The target is a BLUF domain-containing protein from an unclassified Phenylobacterium.

Target sequence: MSSIRRISYASRLSANSGAVSPDVLRDILDASVRNNAKVGVTGMLLCYRGTFLQILEGADSAVEFIYRRVRTDSRHYNLKTLSDQMVSSLSFPKWAMCGKNVTAADDEILAVLSKRSSFNPFDMTGSDALRLLKTVHGIHVRTAGLEGALRVVEI

Starting minibinder sequence: MSKRLKEYLKLIEELGLNKEELRRDKFDYEEDYEELKKNGDYDKKLGLTKEEVLEVIEYIEKKINE

Nothing here has been measured; every structure and every outcome is a computed prediction.

## Round 1: D25S/K45R

According to the prediction, D25S/K45R makes the binder worse at holding the target than the starting design, our first baseline. Binder Asp25 forms a salt bridge with target Arg69, while binder Lys45 only grazes target Glu64. The variant has no reliable pose. Losing the bridge is a plausible cause, though the two mutations cannot be separated.

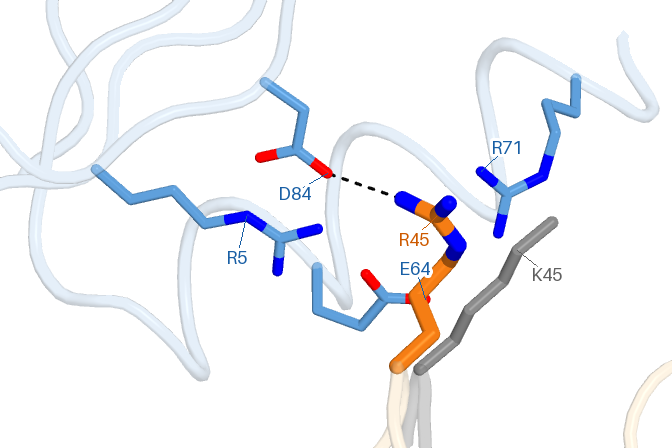
K45R near target Arg5, Glu64, Arg71 and Asp84, with the old side chain gray, the new one orange and target residues blue. Each close-up shows one of several predicted models, with close polar atoms joined by dashes; a bond that most other predictions lack is treated as absent in the text.

## Round 2: Y29V

Following Y29V, the target is expected to be bound less well than by the baseline. Tyr29, on the binder's second helix, lies against target Arg68. Valine is probably too short to replace the ring along that arginine, and the binder can no longer be placed with confidence.

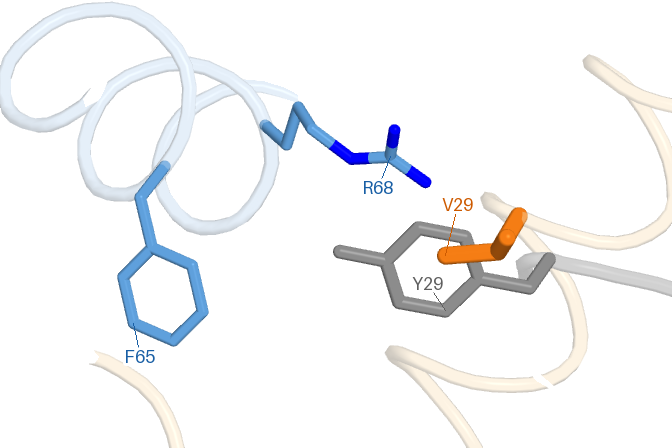
Y29V with target Phe65 and Arg68.

## Round 3: L11K/D32E

In this binder, L11K/D32E reduces predicted binding. Leu11, on the binder's first helix, rests on target Val39 and Phe65, and binder Asp32 pairs with target Arg68. No clear pose survives. Since glutamate keeps the negative charge, I suspect the lysine on a hydrophobic patch, but neither mutation is tested alone.

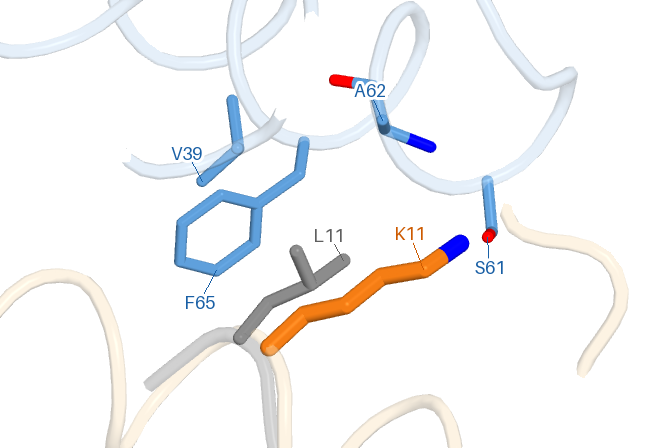
L11K laid onto the baseline pose, with target Val39, Ser61, Ala62 and Phe65.

## Round 4: E7D/L46I

The binder carrying E7D/L46I roughly matches the baseline in predicted binding. Binder Asp7 touches and hydrogen-bonds to target Ser61, just as Glu7 does. In the binder's loop, Leu46 leans on target Arg68, whereas Ile46 merely brushes it and Glu64. Binder Asp28 gains contact with target Thr72, and binder Arg4 loses contact with target Ser61. These shifts may offset one another, and the baseline stays.

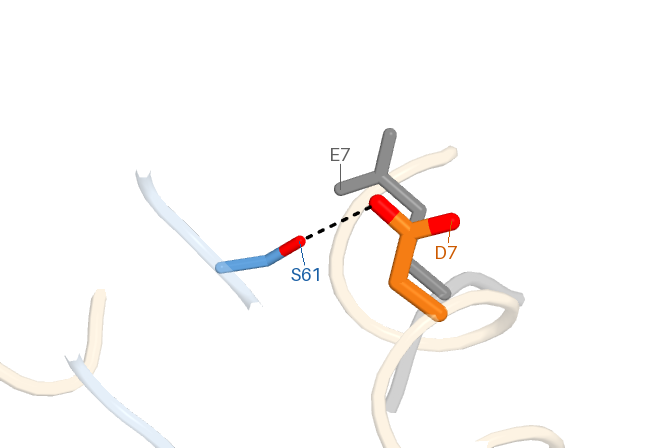
E7D beside target Ser61.

## Round 5: E7L

E7L weakens computed affinity for the target. Leucine cannot make the side-chain hydrogen bond that binder Glu7 offers target Ser61, and the pose becomes uncertain. Together with the tolerated aspartate, this suggests that a carboxylate suits the position.

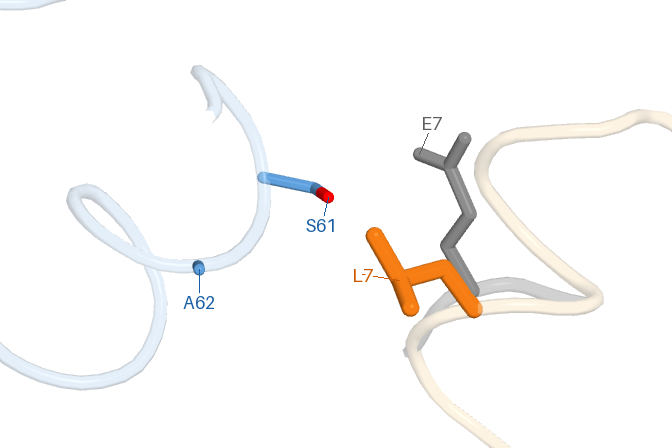
E7L laid onto the baseline pose, with target Ser61 and Ala62.

## Round 6: E7S/L15S/L17Y/Y29W

The prediction has E7S/L15S/L17Y/Y29W loosening the binder's hold. Binder Leu15 nestles among target Asn35, Lys38, Phe65 and Arg69, a space serine would leave largely empty. The other mutations replace the binder's Glu7 at target Ser61, its Tyr29 at target Arg68, and its loop Leu17, which skims target Arg69. With four changes and no dependable pose, I cannot apportion the loss.

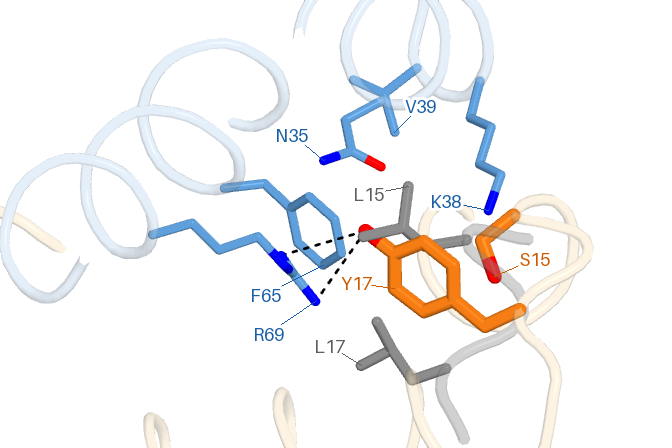
L15S and L17Y with target Asn35, Lys38, Val39, Phe65 and Arg69.

## Round 7: L15H

After L15H, the target should be held less well than by the baseline, the prediction says. Besides its packing, binder Leu15 has a backbone hydrogen bond with target Lys38, while the histidine variant has no trustworthy placement. A rigid, polar ring probably fits poorly between target Phe65 and the long basic side chains nearby.

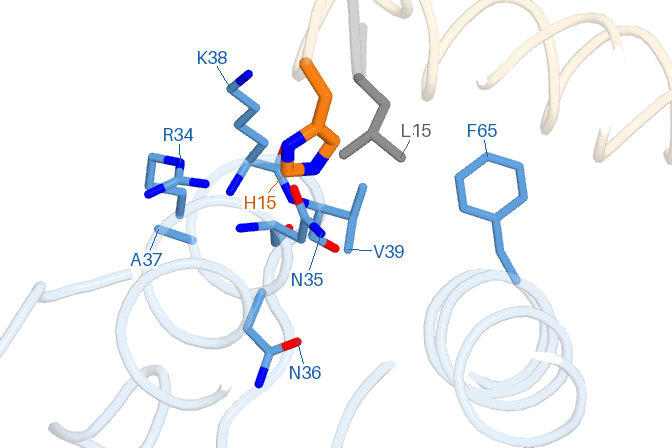
L15H laid onto the baseline pose, with target Arg34 through Val39 and Phe65.

## Round 8: L15M

L15M boosts modelled binding. Binder Met15 keeps all of the leucine's partners and the backbone hydrogen bond, and also reaches target Val39. Binder Leu11 picks up target Ala62 as well. Methionine is still hydrophobic but longer and more flexible, which likely lets it follow this surface more closely. The variant becomes the baseline.

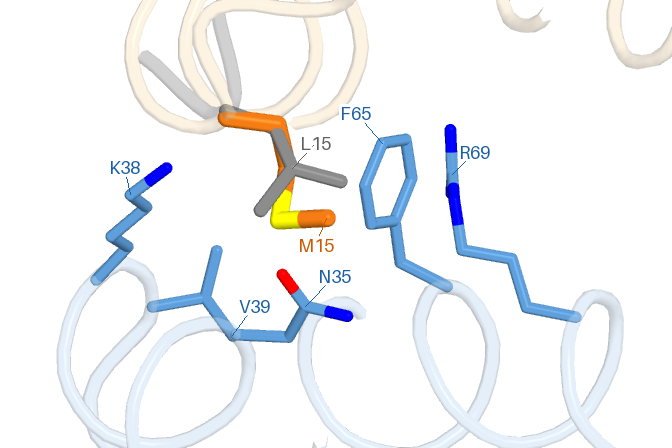
L15M among target Asn35, Lys38, Val39, Phe65 and Arg69.

## Round 9: L11R/L17D/Y29K/L46F

With L11R/L17D/Y29K/L46F, the binder falls far short of the baseline in predicted binding. In the baseline, binder Leu11 covers target Val39, Ser61, Ala62 and Phe65, binder Leu17 meets target Arg69, and binder Tyr29 and Leu46 lie against target Arg68. Three of these packing residues become charged, which may be why no convincing pose emerges.

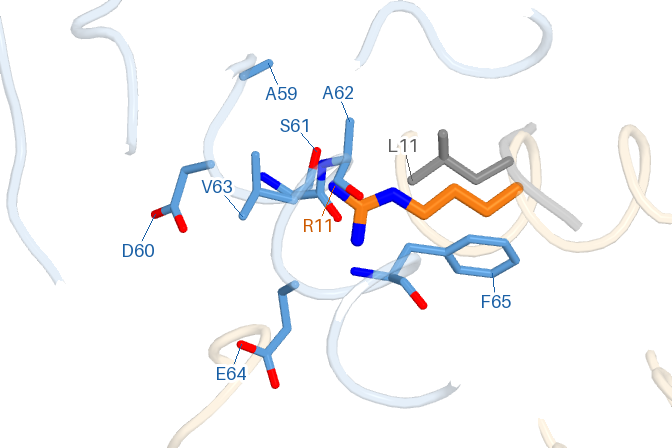
L11R laid onto the baseline pose, with target Ala59 through Phe65.

## Round 10: L11F/D25I

L11F/D25I lowers predicted affinity. The binder adopts a different pose: its Phe11 lies on target Leu13, Val20, Ser21, Pro22 and Val24, away from the Phe65 patch, and its Ile25 touches target Ala15 and Val20, with the bridge to Arg69 gone. Extra bulk, lost charge or both may disfavor the original site.

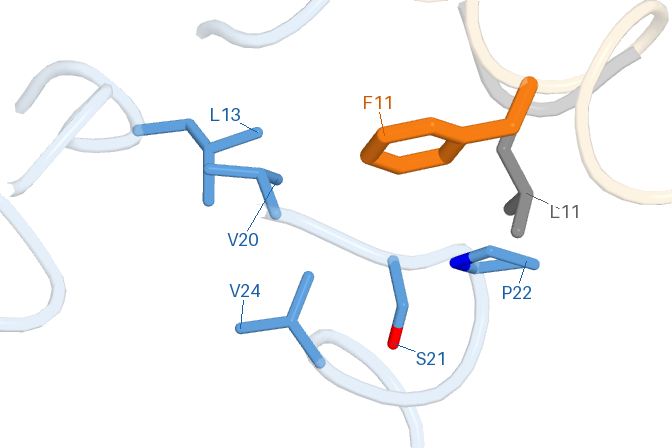
L11F with target Leu13, Val20, Ser21, Pro22 and Val24, the old binder laid onto the new pose.

## Round 11: R4E/L11V

By the calculation, R4E/L11V makes the binder far worse at holding the target. Binder Arg4 bridges to target Asp60 and touches Ser61, so glutamate would turn attraction into repulsion. Valine at binder position 11 would also reach less of the hydrophobic patch than leucine. Either could contribute, and the pose is unresolved.

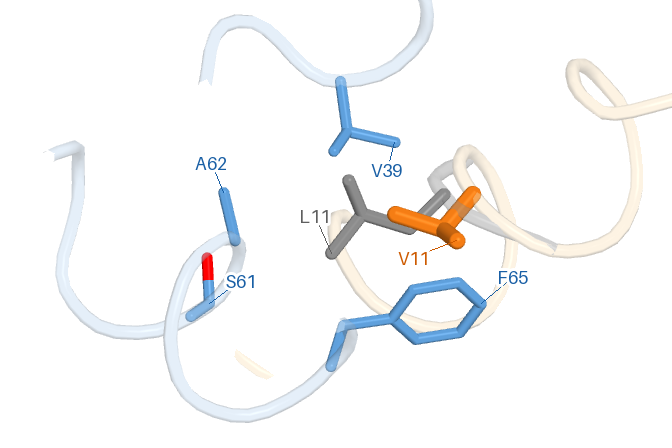
L11V laid onto the baseline pose, with target Val39, Ser61, Ala62 and Phe65.

## Round 12: D28T

Following D28T, the target is predicted to be bound better than by the baseline. Asp28, on the binder's second helix, by now makes only glancing contact with target Arg68 and Thr72. Thr28 engages that arginine through both a backbone hydrogen bond and a further hydrogen bond. A well-placed hydroxyl seems worth more here than a loosely positioned charge, and D28T is carried forward.

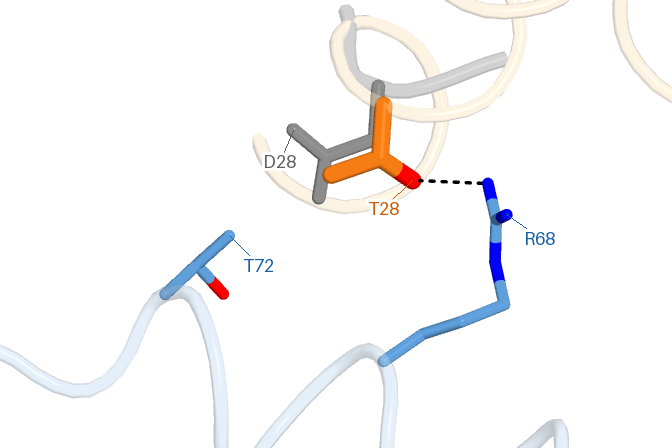
D28T with target Arg68 and Thr72.

## Round 13: Y29S

In this binder, Y29S sharply reduces computed binding. Binder Ser29 hydrogen-bonds to target Arg68 in place of the ring's packing. Binder Tyr8 leaves target Ser61 for Phe65 and a hydrogen bond to Arg68, while binder Glu7 and Thr28 lose their hydrogen bonds to target Ser61 and Arg68, respectively. I infer that Tyr29 helps seat both helices, a role the new contacts do not replace.

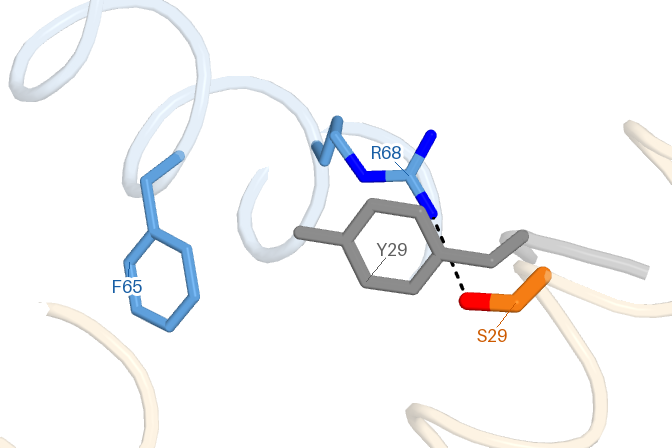
Y29S with target Phe65 and Arg68.

## Round 14: E7F/L17F

The E7F/L17F binder is predicted to underperform the baseline by a wide margin. Binder Phe7 lies on target Ser61 and Ala62 without the glutamate's hydrogen bond, and binder Leu11 loses both of those residues. Binder Phe17 presses on target Phe65 and Arg69, where leucine hardly reaches the arginine. The added aromatic packing apparently fails to repay what the first helix gives up.

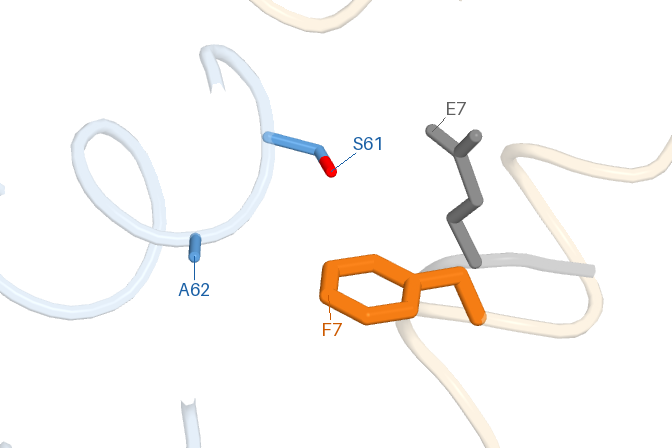
E7F with target Ser61 and Ala62.

## Round 15: R4I

R4I greatly weakens expected affinity. Isoleucine cannot reproduce the salt bridge from binder Arg4 to target Asp60, and no firm pose is found. This mutation stands alone, so it shows that the arginine matters, probably through both its charge and its reach.

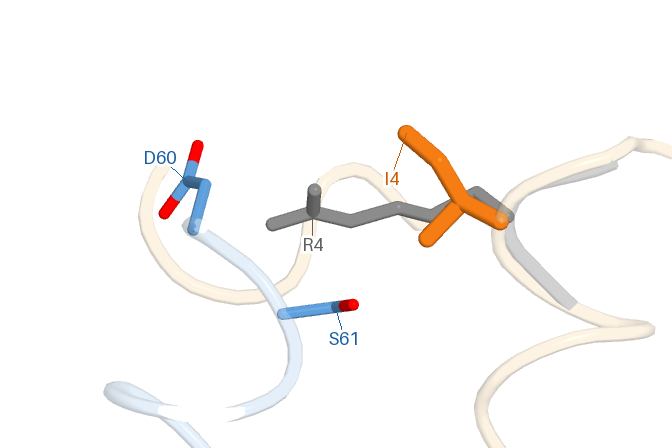
R4I laid onto the baseline pose, with target Asp60 and Ser61.

## Round 16: D32T/D41N

According to the prediction, D32T/D41N improves the binder's hold. Binder position 32 trades a salt bridge with target Arg68 for a hydrogen bond, while loop position 41 has no lasting target contact before or after. The threonine echoes D28T, but the contacts do not explain the gain or say which mutation earns it. Both enter the baseline.

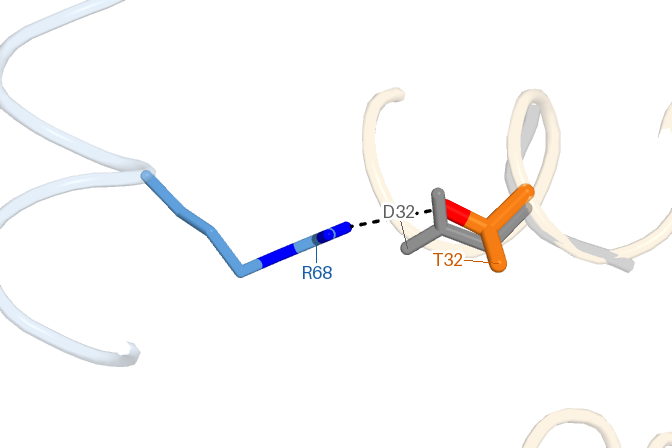
D32T beside target Arg68.

## Round 17: L9Y/E14K/D43H/K44E

After L9Y/E14K/D43H/K44E, the target is expected to be bound better than by the baseline. Binder positions 9 and 44 make no steady contact either way. Binder Lys14 grazes target Lys38, as Glu14 does, and now Val39 too, while binder His43 newly brushes target Glu64. The unchanged binder Lys45 leaves the like charge of target Arg71 and bridges to Asp84, albeit close to target Arg5. The benefit may therefore be indirect, and all four mutations are kept.

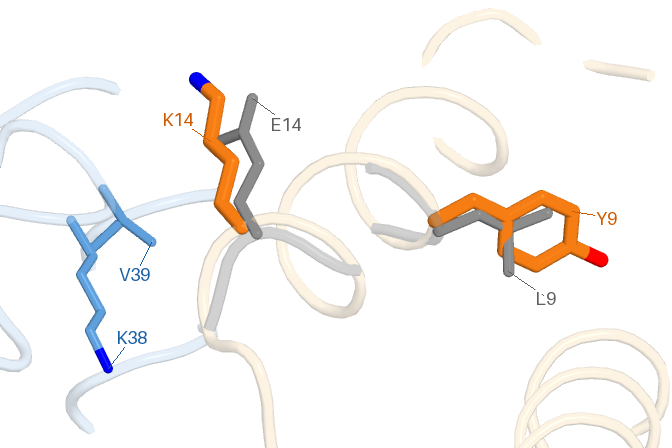
E14K and L9Y with target Lys38 and Val39.

## Round 18: R4K/D25F

R4K/D25F strongly reduces modelled binding. Binder Lys4 keeps the charge of Arg4 but loses the bridge to target Asp60 and all steady contact. Binder Phe25 gives up the aspartate's bridge to target Arg69 and lands on Val112 and Leu113. The pose shifts, and binder Met15 loses target Val39. The two bridges likely help keep the binder in register, so far as a double mutant can tell us.

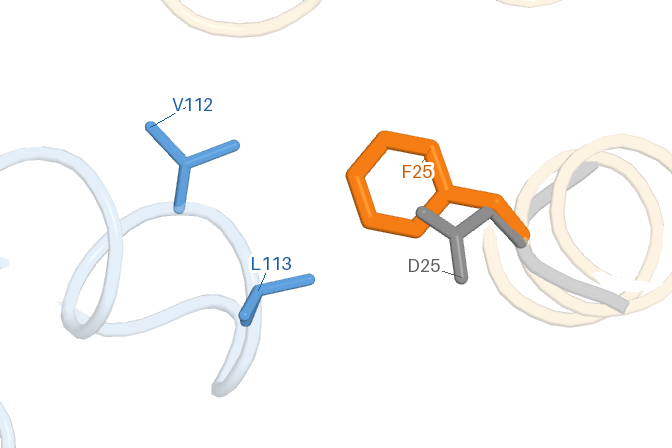
D25F with target Val112 and Leu113, the old binder laid onto the new pose.

## The final design

The best design comes from round 17 and carries L9Y/E14K/L15M/D28T/D32T/D41N/D43H/K44E. It is predicted to bind far better than the starting design, with a confidently modelled interface.

Final sequence: MSKRLKEYYKLIEKMGLNKEELRRDKFTYEETYEELKKNGNYHEKLGLTKEEVLEVIEYIEKKINE

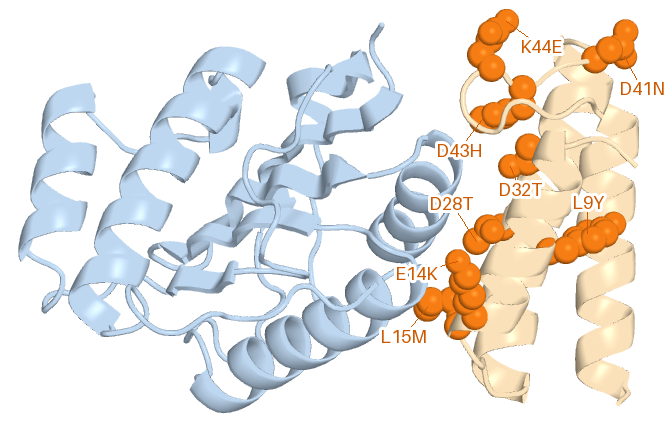
The final complex, with the target pale blue, the binder pale orange and side chains that differ from the start as orange spheres.

## What this target wants

The predictions favor a first helix that lays nonaromatic, hydrophobic side chains over target Val39 and Phe65, with leucine at binder position 11 and methionine at 15, supported by the untested Ile12. Beside them, they favor arginine at binder position 4 for target Asp60 and a carboxylate at 7 for target Ser61.

On the second helix, they favor binder Asp25 opposite target Arg69, and binder Tyr29 with Thr28 around target Arg68. Binder Thr32 and the bridge from binder Lys45 to target Asp84 also accompany predicted gains, though only alongside other changes.

The things to avoid are charge at binder position 11, polar side chains at 15, hydrophobic ones at 7, and replacement of Arg4, Asp25 or Tyr29, with the evidence for positions 11 and 25 coming only from combined mutations. Extra contacts are no guarantee of better predicted binding when they cost these established ones.